Researcher: The target is a DUF5071 domain-containing protein from a Xanthomonadales bacterium. The site is awkward: acidic side chains crowd around aromatic and aliphatic ones, so a binder must answer negative charge while also covering greasy surface. Here are the two chains, beginning with the target.

Target: MSEVRLPTDKHDLSAAEAIESLGLVPEVLALLPEILEWFQDINWPVARALVPLFRQAGPEVVPAIEKVLKGDDDVHKYWVLQILLPILSEPAKAGLAATVNRIAHTPTAGEVAEEVDLEARDFLESWPRIAG

Starting binder, 93 residues: PSLADRLVALLRAELGVEFADPAIEAKARELLNGQFAALAAETDPAAREEIFERMVGVIRRHTGYGDDDYDPDDEAYYRDIRRVLREFVREVQ

Modelled complex:
Amino acid sequence: MSEVRLPTDKHDLSAAEAIESLGLVPEVLALLPEILEWFQDINWPVARALVPLFRQAGPEVVPAIEKVLKGDDDVHKYWVLQILLPILSEPAKAGLAATVNRIAHTPTAGEVAEEVDLEARDFLESWPRIAG
Amino acid sequence: PSLADRLVALLRAELGVEFADPAIEAKARELLNGQFAALAAETDPAAREEIFERMVGVIRRHTGYGDDDYDPDDEAYYRDIRRVLREFVREVQ
Repeated sequence: MSEVRLPTDKHDLSAAEAIESLGLVPEVLALLPEILEWFQDINWPVARALVPLFRQAGPEVVPAIEKVLKGDDDVHKYWVLQILLPILSEPAKAGLAATVNRIAHTPTAGEVAEEVDLEARDFLESWPRIAG
Repeated sequence: PSLADRLVALLRAELGVEFADPAIEAKARELLNGQFAALAAETDPAAREEIFERMVGVIRRHTGYGDDDYDPDDEAYYRDIRRVLREFVREVQ
């Protein structure tokens, strides 16, 4: 049995807080795609409770985050860019730079409609090492 | 109060919207004030409608309904937001 219990609904703060307290141990990393699903709507209390899990997170989170940024849910991308990317470690930000640059400069129509391109530009301007 | 302040008050009164925290609310207000400025400067009807739909998106992304007894699907929430925003824009001309 997994030691980690995923939240069962948007108000399951005890599960979210338990995950946050564990940190990015292998069991949590294995569930990162499921954990990231809670950032589709930042208005969900579970999403807010999970934000600190990503503070200064290293490159180990890059594959799961990049899958969101390359996916089809533009509102999901918006929140990940606005809320999560700025608090990542420098190596993790560097690992996502190419995908963020694509969104900032060659956005899809959906990314423009949800202002994902503007969030990507804001991130790059605040992080001058990759702003080019 | 700014146009964004007045709109947020109306959305709260009409739809019971909530923001996740003050930083999310502040970002939404910033975006909406910029969009109202853009709308005031724009005369082309198609371009004005694009700005309007961008405001709808800002509102939907940054808010949720606060009433646990009312849980509209996403299309219904977008429809409610459009209705309130359209009335607001007409009134502030």

How does this binder meet that surface?

Modeller: Mainly through helices 2 and 3. On helix 2, binder K27 forms salt bridges with target E119 and D122, Q35 hydrogen-bonds to target E115, and I24 covers target I42 and W79. On helix 3, binder R61 pairs with target E114 and E115 and also packs against V75 and Y78, while R60 pairs with target D41. H62 lies against target Y78 and W79. Keep one caution in view: the structures and binding effects here are all computed, and no experiment has tested them.

Researcher: Start with E49R, on binder helix 3, where E49 has no steady target contact. Is the mutant a stronger binder?

Modeller: No, it's predicted to be a much weaker one, so the starting design remains the running best. The substitution reverses a charge, but the model no longer settles on a dependable pose, and E49 had no contact to lose. The contacts don't explain the drop.

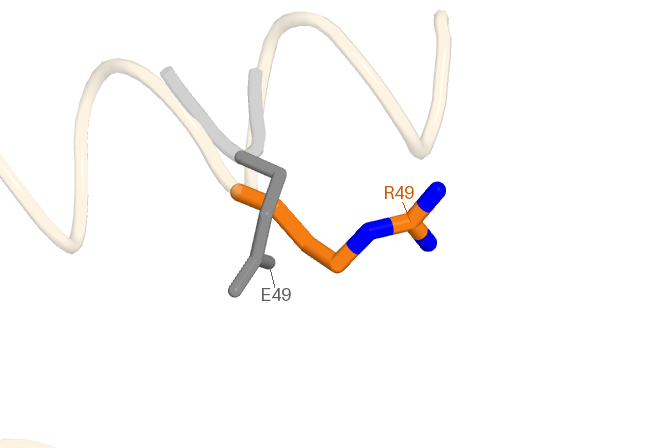
E49R on the binder, old side chain gray and new one orange, with no target residue (blue) close enough to be drawn. In every panel, a dashed line is a polar contact in that particular model; a bond that most other predictions lack is treated as absent in the text.

Researcher: Next, L31Y on helix 2. L31 only grazes target Y78 and E115. Say what the substitution does to the interaction with the target.

Modeller: It loosens it badly, by prediction, and the running best is unchanged. Tyrosine is bulkier than leucine and may not fit in this background, but without a reliable pose that is only a guess.

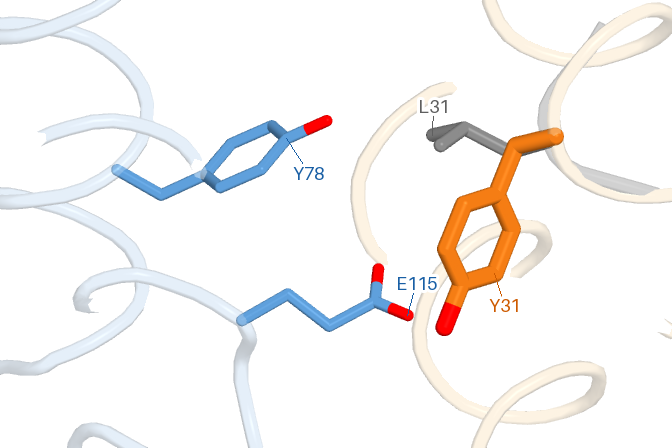
L31Y, with the variant laid onto the earlier design's pose, near target Y78 and E115.

Researcher: Three substitutions together now: G64A and P72R in loops, and R79E on helix 4. Would they likely compromise the hold of the binder on the target?

Modeller: Unlikely; the predicted hold tightens, and this mutant becomes the running best. G64 only brushes target N43, whereas A64 packs against it, perhaps because its methyl group adds a little surface. Neither R72 nor E79 shows a steady target contact here, and the gain can't be assigned to any one of the three.

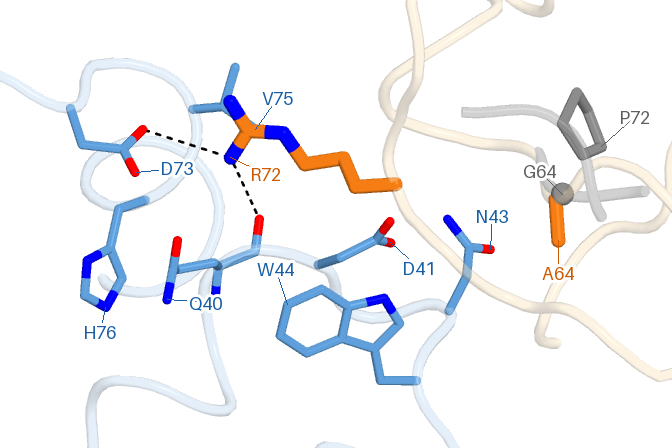
P72R and G64A, with the old binder laid onto the new pose, near target N43, D73 and V75 among others.

Researcher: Y78I is also on helix 4, and this Y78 is the binder's, not the target's. What's it likely to do to binding?

Modeller: Likely enhance it, so I78 is carried forward in the running best. Neither side chain steadily touches the target, so any effect is indirect. Elsewhere, binder K27 now also packs on target Q82, and R60 trades its salt bridge with target D41 for one with E114. Those shifts accompany the gain without proving its cause.

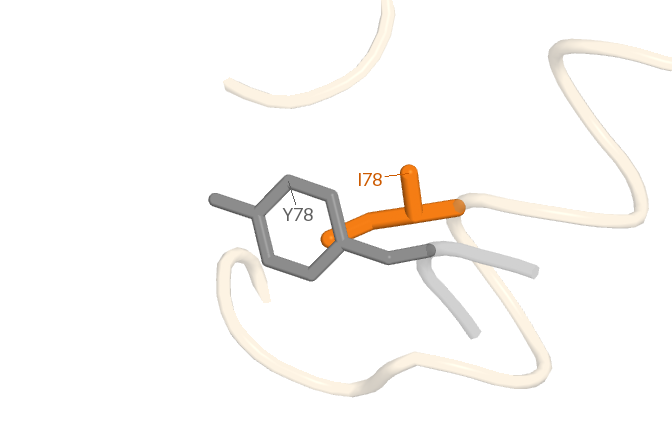
Y78I on binder helix 4, with no target residue close enough to be drawn.

Researcher: Back to position 31, still leucine. If L31F were adopted, would it be worth keeping for binding purposes?

Modeller: No, predicted binding declines with it, and L31 stays. F31 merely skims target E115, where L31 skimmed target Y78, and Q35 loses its hydrogen bond to E115. Phenylalanine brings an aromatic ring but no polar group to offer the nearby acids, which may be part of the problem.

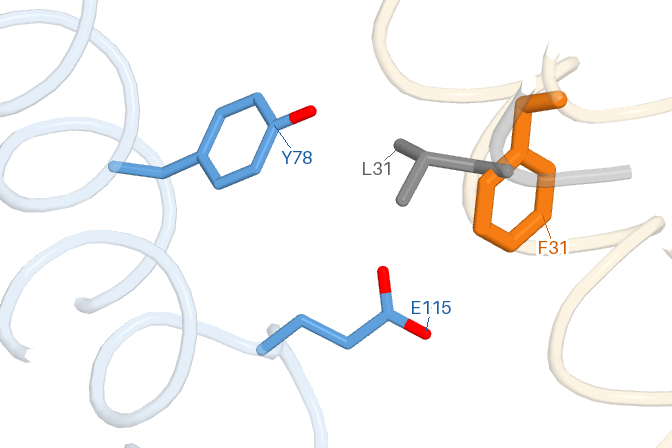
L31F on binder helix 2, beside target Y78 and E115.

Researcher: Then L31Y again, this time with A64, R72, E79 and I78 in place. Would it make the binder better?

Modeller: Probably, yes; the mutant is predicted to bind better and becomes the running best. Y31 packs on target Y78, E115 and L118 and hydrogen-bonds to E119. Tyrosine plausibly suits this mixed patch because it pairs an aromatic face with a polar hydroxyl. The same substitution fared badly in the starting design, so the background matters.

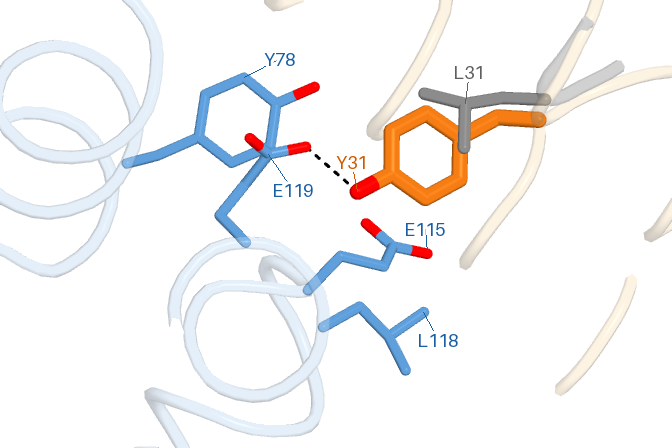
L31Y on binder helix 2, with target Y78, E115, L118 and E119.

Researcher: E49R also deserves a second look in this background. Is that mutant a stronger binder?

Modeller: No, it's a weaker binder by prediction, and E49 stays in the running best. Neither glutamate nor arginine has a steady target contact here, so the interface offers no explanation. A positive charge alone, even near an acidic target, isn't enough.

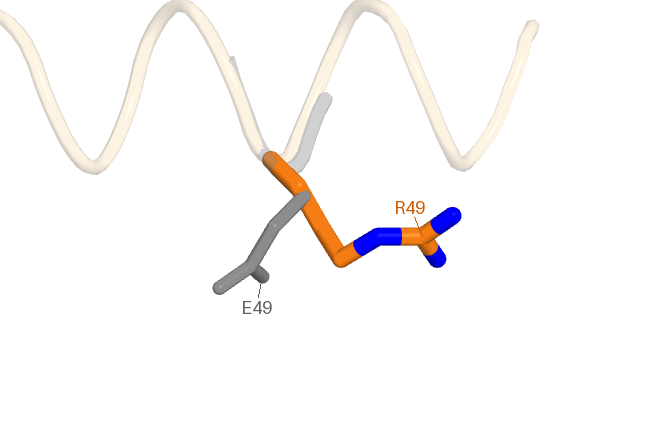
E49R on binder helix 3, with no target residue close enough to be drawn.

Researcher: Y70 sits in a loop, lightly touching target K10, D41 and W44. Say what Y70D does to the interaction with the target.

Modeller: Nothing notable; the predicted interaction holds, and the running best keeps Y70. D70 retains only a light touch on target K10. Elsewhere, binder R54 gains a salt bridge with target E115, while R72 loses its side-chain hydrogen bond to the backbone of Q40. That gain and loss may roughly cancel.

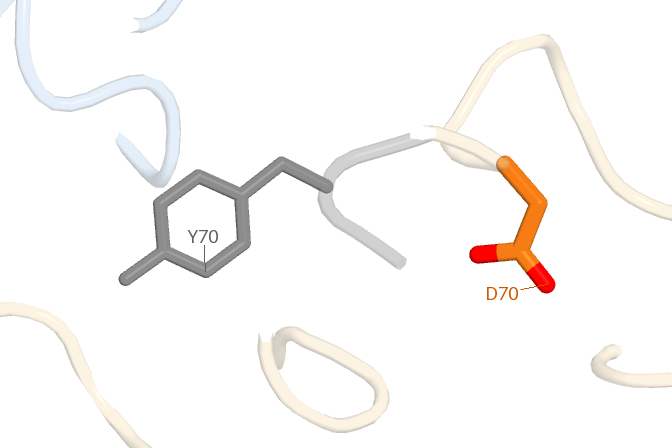
Y70D in a binder loop, with the old binder laid onto the new pose and no target residue close enough to be drawn.

Researcher: Now A20H, R61I and A64Q in one mutant. A20 packs on target R48, R61 pairs with E114 and E115, and A64 lies near N43. Would this likely compromise the hold of the binder on the target?

Modeller: Yes, severely, according to the model, so all three are dropped. No trustworthy pose remains. Isoleucine can't replace arginine's charge opposite two acids, which is a plausible contributor, but the three substitutions aren't separated.

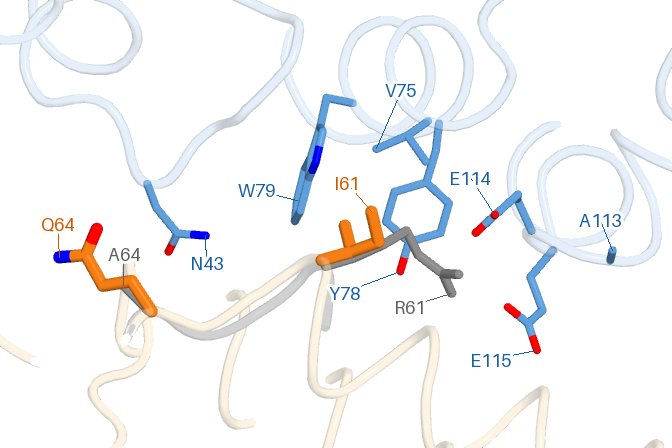
R61I and A64Q, with the variant laid onto the earlier design's pose, near target N43, Y78, E114 and E115 among others.

Researcher: I59V is a subtler change on helix 3, at a residue without steady target contact. What's it likely to do to binding?

Modeller: Likely diminish it, so I59 stays. Valine is slightly smaller than isoleucine, but neither steadily touches the target, and the contacts don't account for the predicted loss.

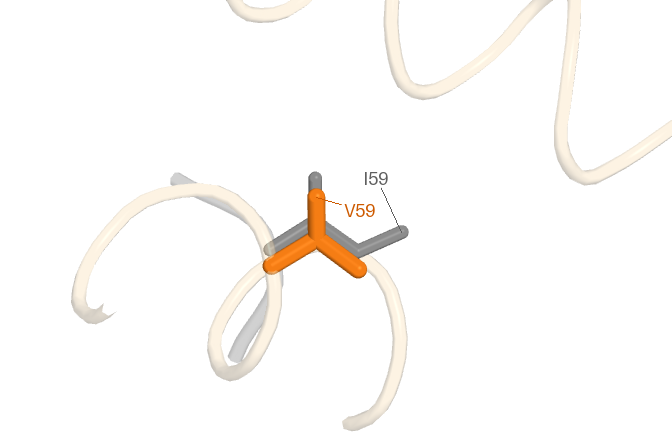
I59V on binder helix 3, with no target residue close enough to be drawn.

Researcher: L85V is a similar trim on helix 4, again away from the target. If it were adopted, would it be worth keeping for binding purposes?

Modeller: No, predicted binding declines sharply with it, and L85 remains in the running best. The model loses its confident placement of the binder. Since L85 makes no steady target contact, the interface can't say why.

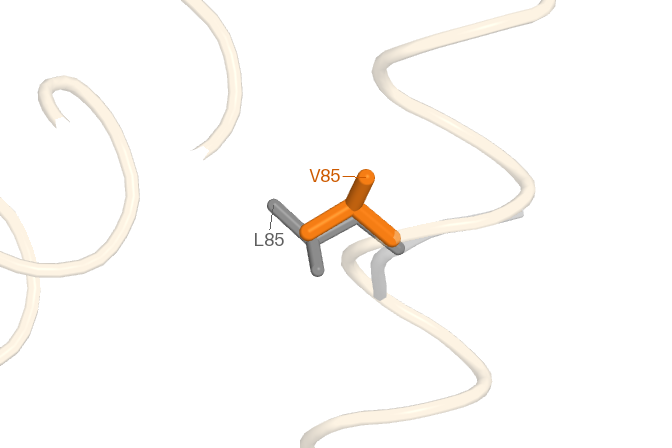
L85V on binder helix 4, with the variant laid onto the earlier design's pose and no target residue close enough to be drawn.

Researcher: The next mutant combines K27H, Y31F and R72W. K27 pairs with target E119 and D122, Y31 hydrogen-bonds to E119, and R72 now reaches target D73, V75 and the backbone of Q40. Would it make the binder better?

Modeller: Probably not; it looks far worse in the predictions, and the running best stands. The pose is no longer reliable. All three substitutions give up a group that was bonding to the target, and histidine is less dependably charged than lysine. Their shares of the damage can't be divided.

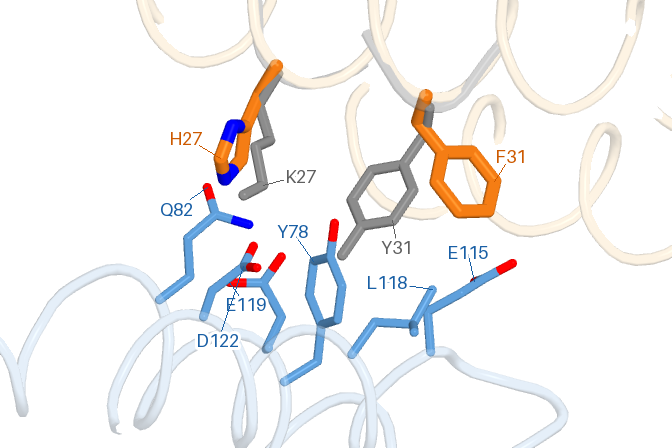
K27H and Y31F, with the variant laid onto the earlier design's pose, near target Y78, E115, E119 and D122 among others.

Researcher: Another trio: E18R in a loop, Q35L on helix 2 and G57N on helix 3. Only Q35 has a steady target contact beforehand, its hydrogen bond to E115. Is this mutant a stronger binder?

Modeller: Yes, stronger by prediction, and it becomes the running best with all three substitutions. L35 gives up that hydrogen bond and just grazes E115, while R18 stays clear of the target. N57 packs on target E114, and its side chain hydrogen-bonds to the backbone of A113. Asparagine's polar group makes that bond possible where glycine has no side chain to offer, but the overall gain belongs to the trio.

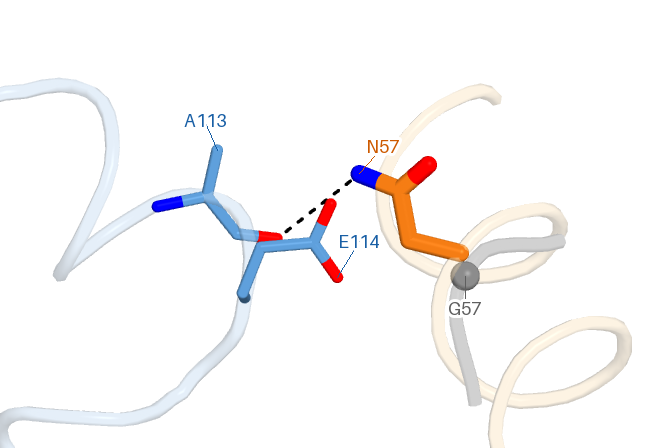
G57N on binder helix 3, with target A113 and E114.

Researcher: Then I24A, L35Q and A64G together. I24 covers target I42 and W79, L35 grazes E115, and A64 packs on N43. Say what they do to the interaction with the target.

Modeller: They loosen it greatly, by prediction, and none is kept. The pose becomes unreliable. Q35 and G64 both featured in earlier designs, so I24A, which shrinks a greasy side chain over a greasy patch, is a reasonable suspect. It isn't isolated, though.

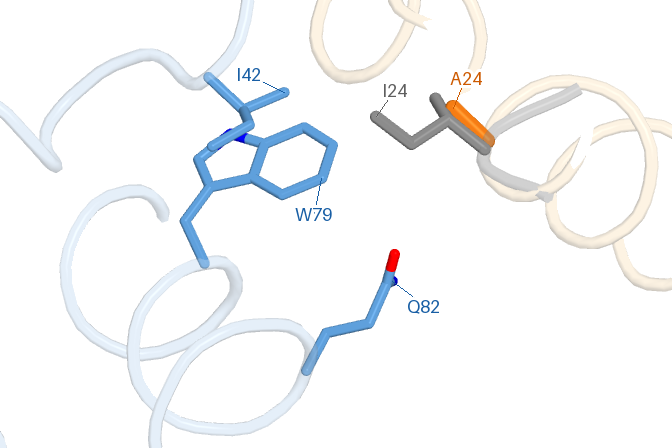
I24A, with the variant laid onto the earlier design's pose, near target I42, W79 and Q82.

Researcher: What about A20E, K27M and N57L in one mutant? Would that likely compromise the hold of the binder on the target?

Modeller: Yes, likely compromising it heavily, so the running best is unchanged. E20 does gain a backbone hydrogen bond to target N43 and packs on it, but A20's packing on R48 goes. M27 packs on target Q82 without the salt bridges to E119 and D122. L57 only brushes E114, without N57's hydrogen bond, and Y31 no longer packs on Y78 or L118. Losing lysine's charge beside two acids probably hurts, though the substitutions came together.

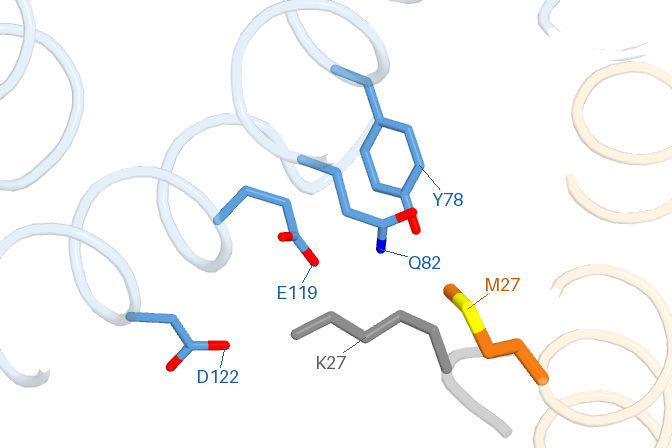
K27M on binder helix 2, near target Y78, Q82, E119 and D122.

Researcher: Now I24L with two loop substitutions, D68N and D71N. Both aspartates sit lightly against the target, near K10. What's the mutant likely to do to binding?

Modeller: Likely nothing; it is predicted to bind about as well, and the running best keeps its own residues. L24 still packs on target I42 and W79 and adds I83. N68 hydrogen-bonds to K10, and N71 lightly touches D41. Leucine is as greasy as isoleucine, which fits the lack of change.

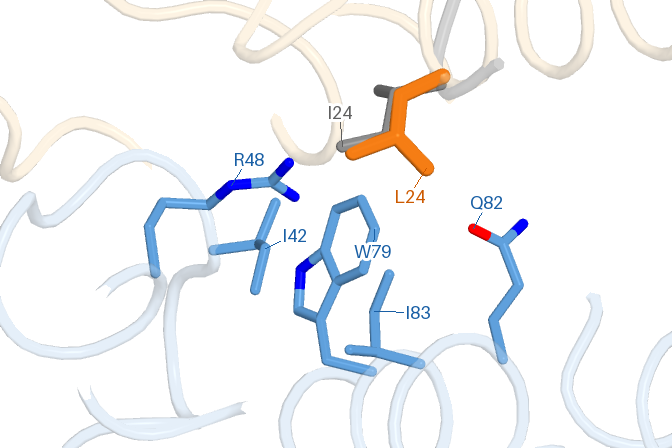
I24L on binder helix 2, near target I42, R48, W79, Q82 and I83.

Researcher: So which design comes out on top?

Modeller: The one with E18R, Q35L and G57N added to L31Y, Y78I, G64A, P72R and R79E. It is predicted to bind far better than the starting design.

Final binder: PSLADRLVALLRAELGVRFADPAIEAKAREYLNGLFAALAAETDPAAREEIFERMVNVIRRHTAYGDDDYDRDDEAYIEDIRRVLREFVREVQ

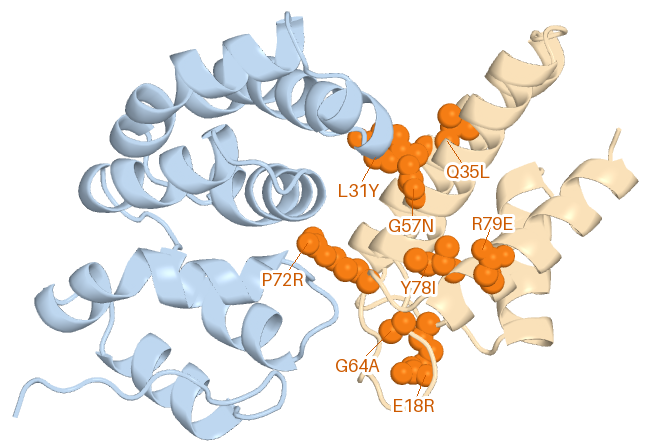
The whole final complex, target pale blue and binder pale orange, with side chains that differ from the start as orange spheres.

Researcher: What, then, does this target want from a binder?

Modeller: The predictions favor positive charge where the target is acidic: K27 facing E119 and D122, and R61, R60 and R54 around E114 and E115. Replacing K27 or R61 appears only in mutants that fare far worse, always alongside other substitutions. R54 and R60 are never replaced.

At position 31 they favor tyrosine, aromatic and polar at once, over leucine or phenylalanine, but only in the later background. Position 24 wants a greasy side chain, and isoleucine and leucine both seem to serve. H62 covers target Y78 and W79 and is also untested by substitution.

Position 57 suits a small polar residue such as asparagine, and position 64 a small one such as alanine, while R72 adds polar and charged contacts near Q40 and D73. The evidence for these three comes from combined substitutions. Position 70 looks tolerant.

As for what to avoid, the predictions disfavor stripping charge from K27 or R61, and shrinking I24, with the same doubt about combinations. They also disfavor casual changes away from the interface: E49R, I59V and L85V each lower predicted binding on their own, though none of those residues steadily touches the target.